# Fitting a nanobody to a Death-on-curing family protein

How can a few loops cover a surface that mixes oily side chains with charged ones? Burying nonpolar atoms pays, but burying a charge without a partner is costly. A nanobody faces this problem on a Death-on-curing family protein from Chroococcaceae.

Target: MNIEWLSLDDVILMHDDQIRLYGGSAGVRDCGGLEATINRPQALKYYQPETSVFQLAACYATLAKAHCFVDGNKRTAAEVALVFLYLNGYRSKIEEVDLVEIFVEFVIGNITEEELAFIFEKNCVDLT

Starting nanobody: QVQLQESGGGLVQPGGSLRLSCAASGRTFSSRPMSWFRQAPGKEREFVATAISIKGKTFYADSVQGRFTVSRDNAKNTVYLQMNSLKPEDTAVYYCAIEGVLGGSDELYYWGQGTQVTVSS

Predicted structure:
């Protein structure tokens, strides 16, 4: 099965939407870090071919921890992960309140990347 | 807020074609999926098609695959549904939907009022 990957431009578009809709300061604080973070899921899949789309989505979600944007790092990371799942045939059923709490817990280290992948796997539906 | 307006519905013969449009006004959602759903009398609302601006990806329900084409014009915040080879079982009210965004006071979907499509001899 071919994976639909997100590009740097895709992620920047999602960040721009988050800032426009919910406020905060625009801008990329660390362009190199952002590009490195966005490329990690492809590298993970290449070296570990059994990596699931849910594990790849959790890998994208580490953007929340990378501090690459001036504002909206958590919001953008959540959006990136969910859009990645959607592009690859899965729609999240996680209610917004729960998703916010999950990402706060993820950023502070109470939820691991593996646990986040499991949360996605249990809360997504397959889009025919 | 966000308002969705469908147009292009009507009465058509089996085998005919219709093109539906849905324009979004208010706050724009460049990165969010825009979708079509339909509801026939006495049935639950069912998924028809989705257009995602990211990567230009599209998804279709099995029942419409190969006959319907969804497309999107982000500059106009408009999604289209080209319906070809229409069948009586395609008769339904067609709804446009855009998914809400995270991190605000948001609904999961913003819905239009719907447009009637009737396929009859």
């Amino acid at each position: 099965m071919n994976i639909e990957w997100l590009s740097l431009d895709d992620v920047i578009l999602m960040h721009d939407d988050q800032i426009r809709l919910y406020g905060g300061s625009a801008g990329v604080r660390d362009c190199g870090g952002l590009e490195a973070t966005i490329n990690r899921p492809q590298a993970l899949k290449y070296y570990q071919p059994e990596t699931s789309v849910f594990q790849l989505a959790a890998c994208y979600a580490t953007l929340a921890k990378a501090h690459c944007f001036v504002d909206g790092n958590k919001r953008t990371a959540a959006e990136v992960a969910l859009v990645f799942l959607y592009l690859n045939g899965y729609r999240s059923k996680i209610e917004e309140v729960d998703l916010v709490e999950i990402f706060v817990e993820f950023v502070i280290g109470n939820i691991t990347e593996e646990e986040l992948a499991f949360i996605f796997e249990k809360n997504c539906v397959d889009l025919t | 807020q966000v308002q969705l307006q469908e147009s292009g519905g009507g009465l058509v013969q089996p085998g005919g074609s219709l093109r539906l449009s849905c324009a979004a006004s208010g706050r724009t959602f460049s990165s969010r999926p825009m979708s079509w759903f339909r509801q026939a009398p006495g049935k639950e609302r069912e998924f028809v098609a989705t257009a995602i601006s990211i990567k230009g990806k599209t998804f279709y329900a099995d029942s419409v695959q190969g006959r319907f084409t969804v497309s999107r014009d982000n500059a106009k915040n408009t999604v289209y549904l080209q319906m070809n080879s229409l069948k009586p079982e395609d008769t339904a009210v067609y709804y446009c939907a855009i998914e809400g965004v995270l991190g605000g006071s948001d609904e999961l979907y913003y819905w239009g009022q719907g447009t009637q499509v009737t396929v009859s001899s």

All structures and binding effects here are computed rather than measured. Residues are numbered sequentially along each chain, without an antibody scheme. Every mutation is in the binder, and each variant is compared with the template, the best design so far.

## V101I + D106E

Which way does affinity move with V101I + D106E? Upward, the model predicts, and this variant becomes the template. The starting design has no reliable pose, but now the binder's I101, in CDR3, rests against target E96. E106, in the same loop, finds no consistent partner. Isoleucine's extra carbon may improve packing, although neither mutation is tested alone.

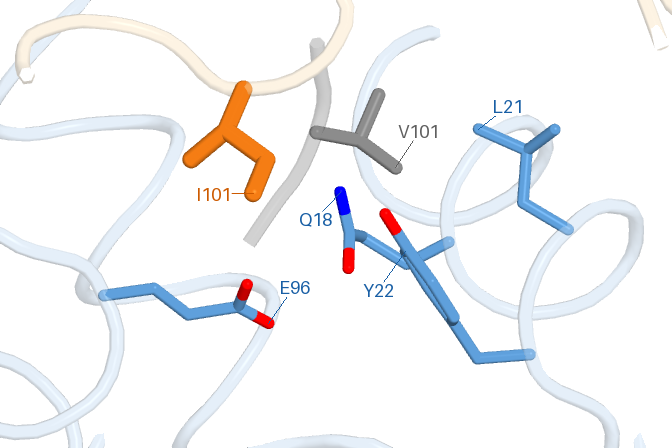
V101I is shown near target Q18, L21, Y22 and E96, with the old side chain gray, the new one orange and target residues blue. Only one of the repeated predictions is pictured each time, with dashes for its possible hydrogen bonds; the text follows the consensus of the predictions, so the two can differ.

## R27L + T28V + L102N

Does R27L + T28V + L102N compromise binding? No, predicted binding is about the same, and the template stays. In CDR1, two glancing contacts give way to L27 packing on target L21 and a backbone hydrogen bond from V28 to target R20. In CDR3, N102 trades leucine's packing on target L82 and Y86 for contact with Y22 and a backbone hydrogen bond to E96. Gains and losses may cancel.

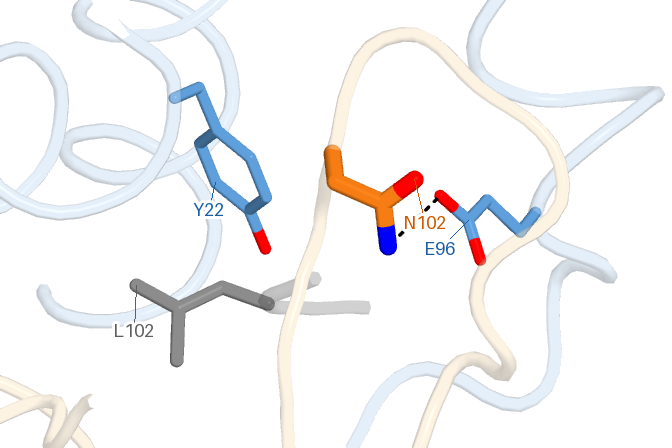
L102N is shown by target Y22 and E96, with the old binder laid onto the new pose.

## F29Y + I52L

Is the binder improved by F29Y + I52L? It appears not; predicted binding worsens. In the template, F29 of CDR1 lies on target L21, and I52 of CDR2 on target Y86 and L87. The variant has no dependable pose. An added hydroxyl or a shifted branch might fit these oily patches poorly.

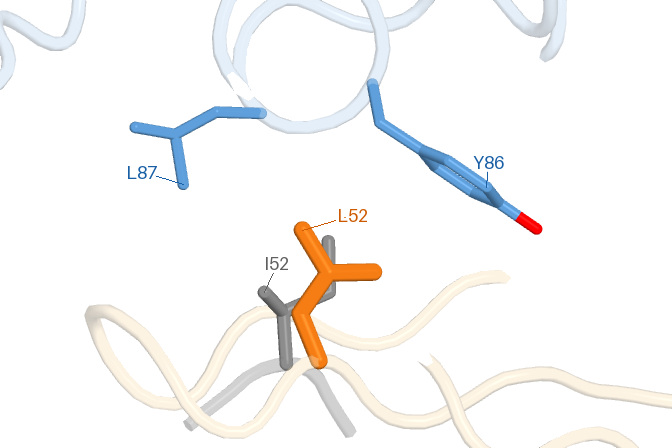
I52L is shown beside target Y86 and L87.

## R27Y + F29D

Is the R27Y + F29D variant likely to gain or lose affinity? It is predicted to lose, and its pose is uncertain. The binder's R27 only grazes target R20 and L21, whereas F29 packs on L21. Replacing that ring with a small, charged side chain is the likelier cause.

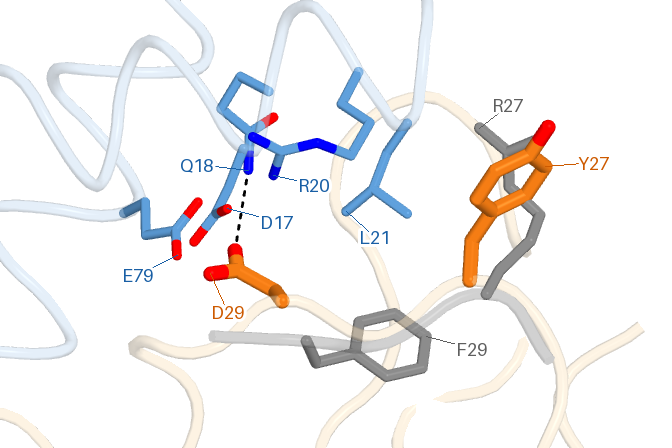
F29D and R27Y are shown near target D17, Q18, R20, L21 and E79.

## R32K + F59R

Where does R32K + F59R take the affinity? Sharply downward in the prediction, with no trustworthy pose. The template's R32, in CDR1, forms a salt bridge with target E79, and its F59, in CDR2, covers target Y86 and G89. Lysine keeps the charge, so losing the aromatic ring may matter more.

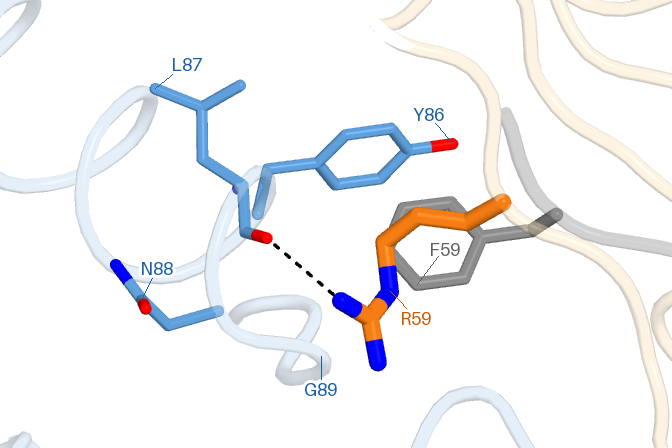
F59R is shown beside target Y86, L87, N88 and G89.

## E99D + Y109T

Is binding compromised by E99D + Y109T? Yes, the model expects weaker binding and cannot settle on a pose. In the template's CDR3, E99 packs on and hydrogen-bonds to target Y86 and pairs with target R91, which Y109 brushes. Both replacements are smaller and may fall short in this setting.

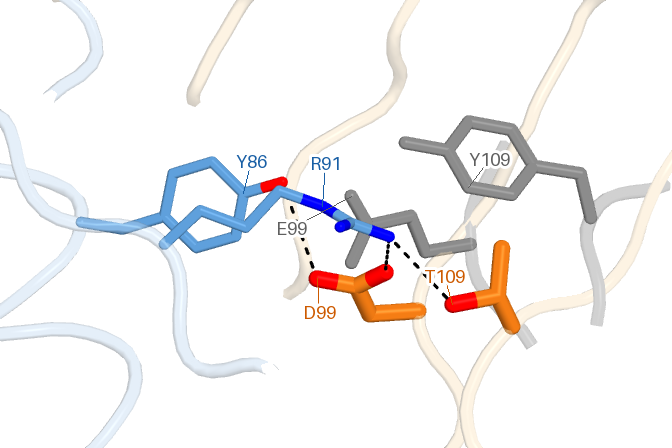
E99D and Y109T are shown with target Y86 and R91.

## T28I + I52M

Does T28I + I52M improve the binder? It appears so; predicted binding strengthens, giving a new template. M52 keeps isoleucine's contacts with target Y86 and L87, and its flexible, unbranched chain may fit them more easily. I28 turns a faint contact into a backbone hydrogen bond to target R20. The binder's F29 and Y109 also gain packing, on target Y22 and R91 respectively.

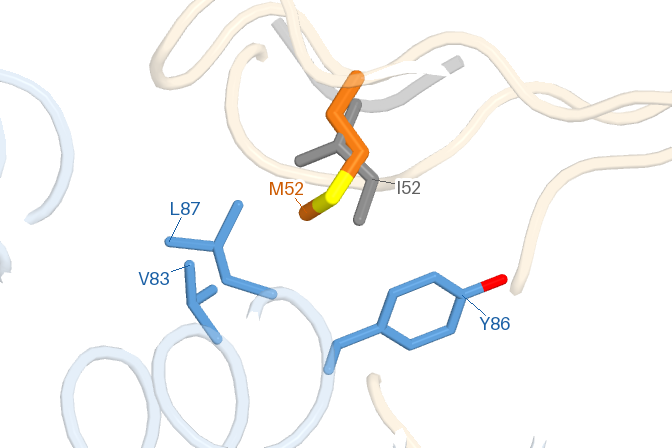
I52M is shown with target V83, Y86 and L87.

## L102I + G104R

Should the L102I + G104R variant gain or lose affinity? A loss is predicted. I102 keeps contact with target L82 and adds E96 and L99. However, the binder's G104 makes backbone hydrogen bonds to target R91, S92 and I94, while R104 holds no lasting contact. Glycine probably lets CDR3 lie close along this strand and the adjoining loop.

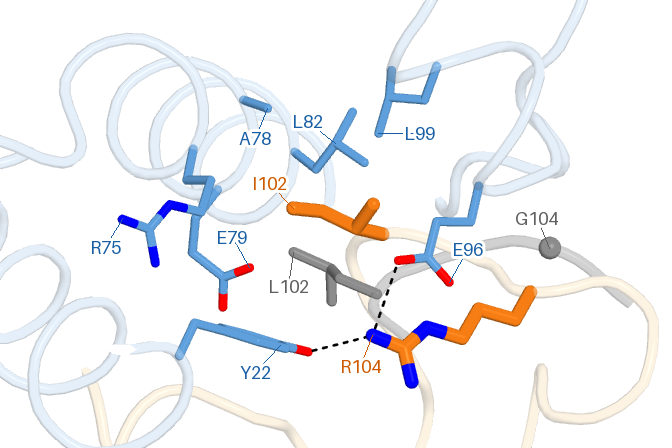
L102I and G104R are shown near target Y22, R75, A78, E79, L82, E96 and L99.

## E99L + L102F

In which direction does E99L + L102F move affinity? Downward, according to the model. F102 leaves target L82 for R75, A78 and V100, with a backbone hydrogen bond to E96. L99 of the binder cannot keep glutamate's salt bridge to target R91, and the binder's G104 and Y109 lose their hydrogen bonds to that arginine. The new packing apparently fails to compensate.

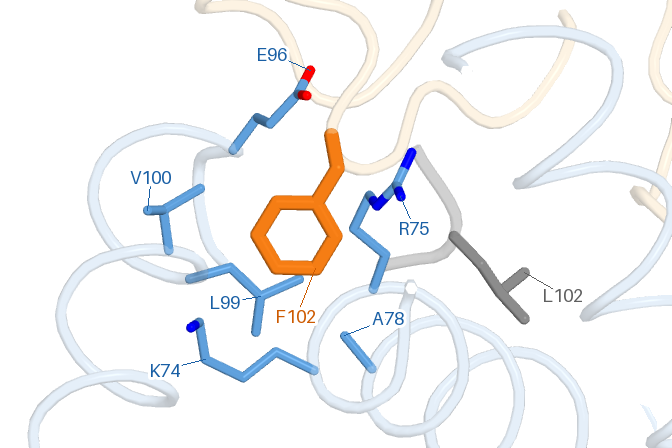
L102F is shown near target K74, R75, A78, E96, L99 and V100, with the old binder laid onto the new pose.

## S35L + E99K

Does S35L + E99K compromise binding? Yes, predicted binding falls steeply. Position 35, in CDR1, only skims target Y86 with either side chain. The binder's K99 packs on Y86 but puts a positive charge beside target R91, replacing a salt bridge with likely repulsion. The binder's Y109 also lets go of R91.

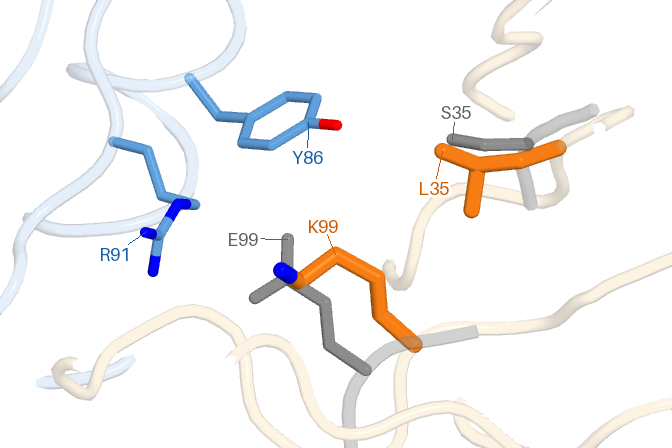
E99K and S35L are shown with target Y86 and R91.

## S35A + G103P

Is S35A + G103P an improvement? It appears not; computed binding is far worse. A35 loses serine's faint contact with target Y86. In CDR3, G103 grazes target R91, S92 and I94, whereas P103 grazes E96, and the neighboring G104 loses its backbone hydrogen bond to R91. Proline's rigid ring may distort the loop.

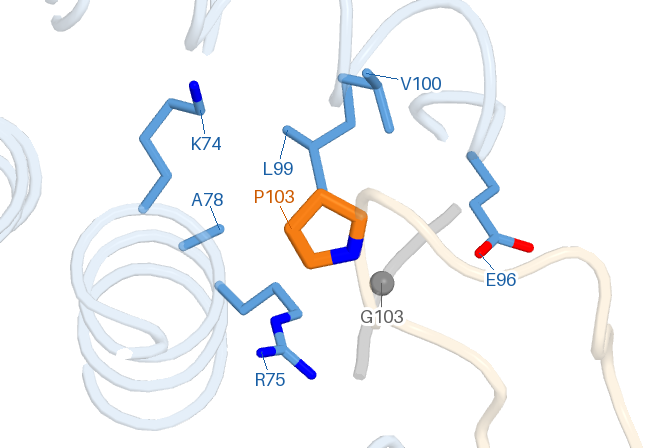
G103P is shown near target K74, R75, A78, E96, L99 and V100, with the old binder laid onto the new pose.

## F29L + G103R

Is a gain or a loss of affinity likelier for F29L + G103R? A gain is predicted, and the variant becomes the template. L29 gives up target Y22 but stays on D17 and L21. Where glycine made only passing contact, R103 packs on target L82, forms a salt bridge with E79 and bonds through its backbone to E96. A long, positive side chain plausibly suits these acidic helices, though L29 may contribute too.

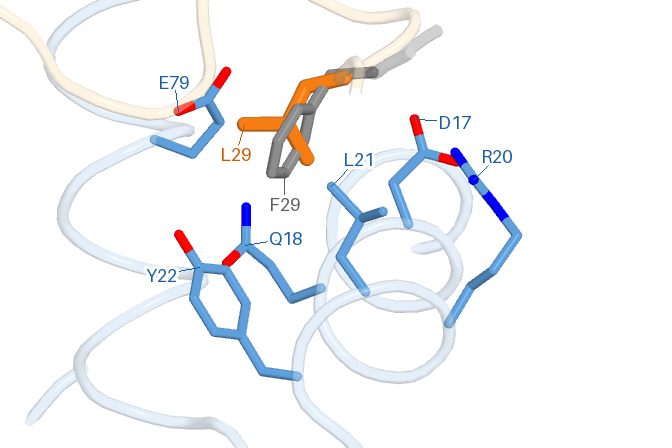
F29L is shown near target D17, Q18, R20, L21, Y22 and E79.

## R32S + E99D + Y109N

Which way does affinity go with R32S + E99D + Y109N? Upward in the model, and all three mutations enter the template. S32 surrenders the salt bridge to target E79, and N109 drops a marginal contact with target R91. D99 packs on target Y86 and R91 and hydrogen-bonds to Y86, where E99 had come to merely brush R91. The binder's I54 and I101 gain packing on target L87 and V83 respectively. Since E99D also appears in an earlier, weaker variant, its value probably depends on its surroundings.

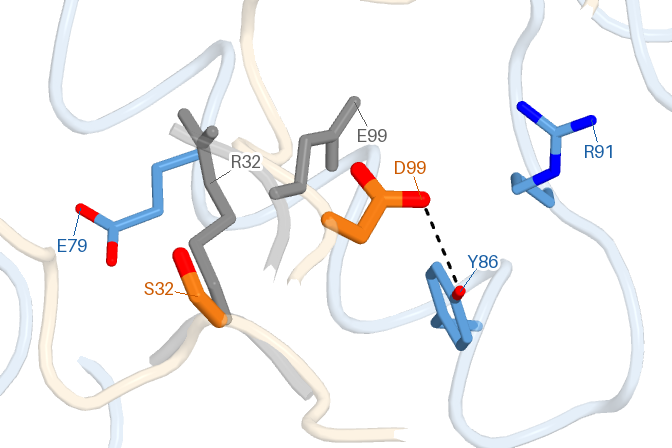
E99D and R32S are shown with target E79, Y86 and R91.

## K55Y + G104A

Does binding suffer with K55Y + G104A? Yes, it is predicted to weaken greatly. In CDR2, Y55 keeps lysine's packing on target L87 but loses its salt bridge to D10 and its hydrogen bond to the W5 backbone. A104 touches target E95 instead of pairing backbones with I94. Either loss could be responsible.

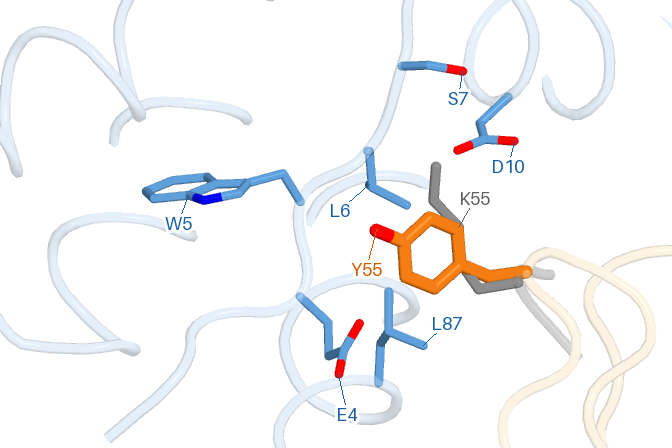
K55Y is shown with target E4, W5, L6, S7, D10 and L87.

## D99R + L102I

Is the binder better with D99R + L102I? Apparently not; modelled binding is much worse. R99 loses aspartate's hydrogen bond to target Y86 and its packing on R91, perhaps because like charges repel. I102 stays on target A78 and L99 and exchanges E79 for L82. The binder's I54 and I101 both slip off target V83.

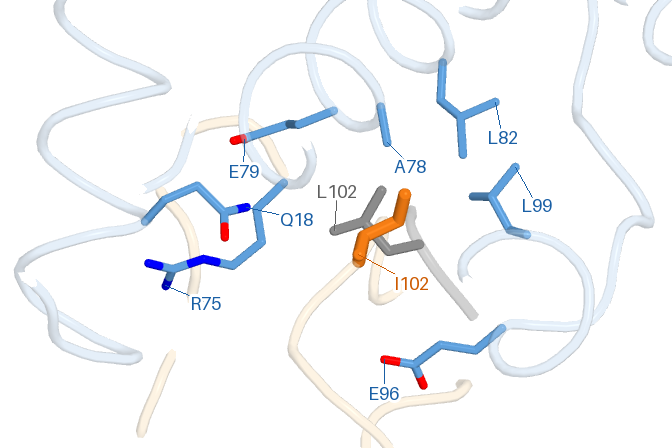
L102I is shown near target Q18, R75, A78, E79, L82, E96 and L99.

## I28R + L108Y

Would the I28R + L108Y variant gain or lose affinity? A large loss is expected. Position 28 only skims the target either way. In CDR3, Y108 keeps leucine's packing on target R91 and adds a hydrogen bond to Y86. These contacts do not explain the drop, although packing is lost elsewhere, including between the binder's L102 and target L99.

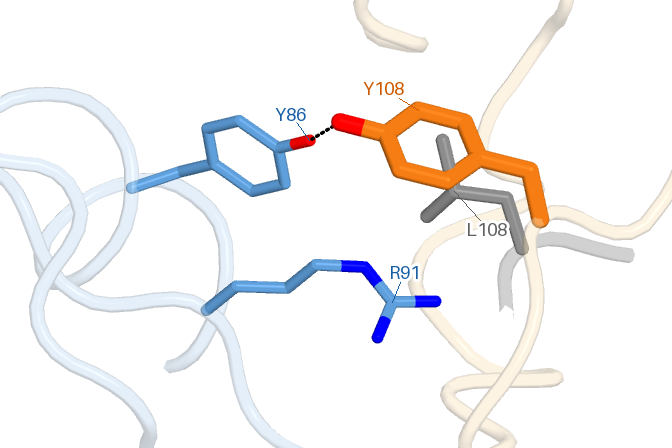
L108Y is shown with target Y86 and R91.

## G104Q + S105W

How does affinity shift with G104Q + S105W? Far downward, the model predicts. Q104 packs on target S92 and hydrogen-bonds to its backbone, but glycine's pairing with I94 disappears. W105 rests on target E95, giving up serine's backbone hydrogen bond to R91. The added bulk probably displaces CDR3.

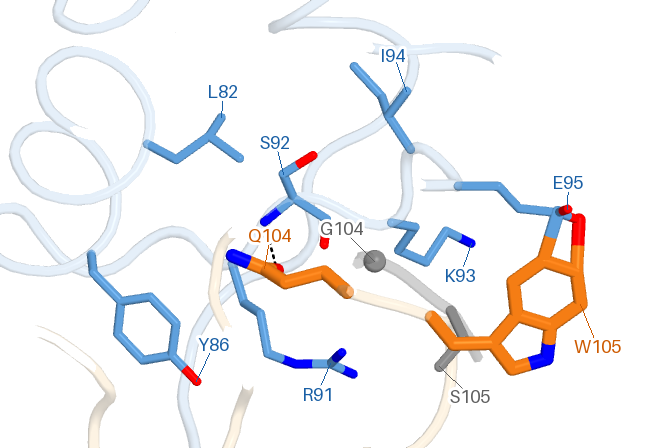
G104Q and S105W are shown with target L82, Y86, R91, S92, K93, I94 and E95.

## The best design

The best design carries T28I + F29L + R32S + I52M + E99D + V101I + G103R + D106E + Y109N. It has a confident modelled interface and is predicted to bind far better than the start.

Final nanobody: QVQLQESGGGLVQPGGSLRLSCAASGRILSSSPMSWFRQAPGKEREFVATAMSIKGKTFYADSVQGRFTVSRDNAKNTVYLQMNSLKPEDTAVYYCAIDGILRGSEELNYWGQGTQVTVSS

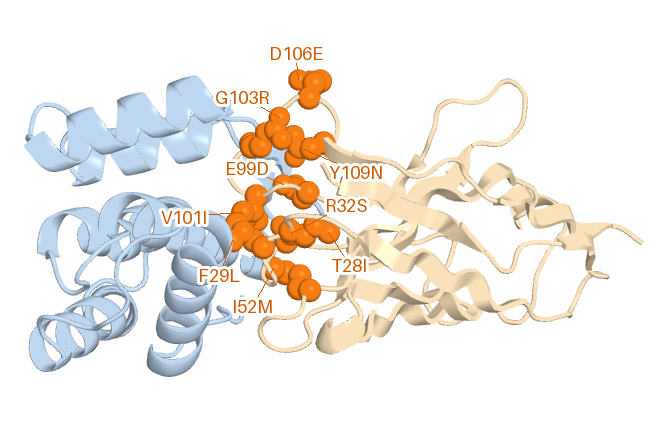
The final complex is shown with the target pale blue, the binder pale orange and side chains that differ from the start as orange spheres.

## What this target wants

The predictions favor nonpolar cover for the target helix bearing L82, V83, Y86 and L87, supplied by the binder's P33, M52, I54, F59 and I101. Nearby, the binder's L102 rests on target A78, E79 and L99, and its L29 on target L21 and E79.

Around this core, they favor complementary charges. The binder's K55 pairs with target D10, K57 with E4, E106 with K93, and R103 with E96 in the final pose. Binder position 99 appears to want an acid beside target Y86 and R91. Small residues at 104 and 105 let the CDR3 backbone bond to target I94 and R91.

The predictions argue against a positive or oily residue at binder position 99, proline at 103, anything but glycine at 104, and polar replacements at 29 or 59. Because mutations are always tested together, these preferences remain inferences.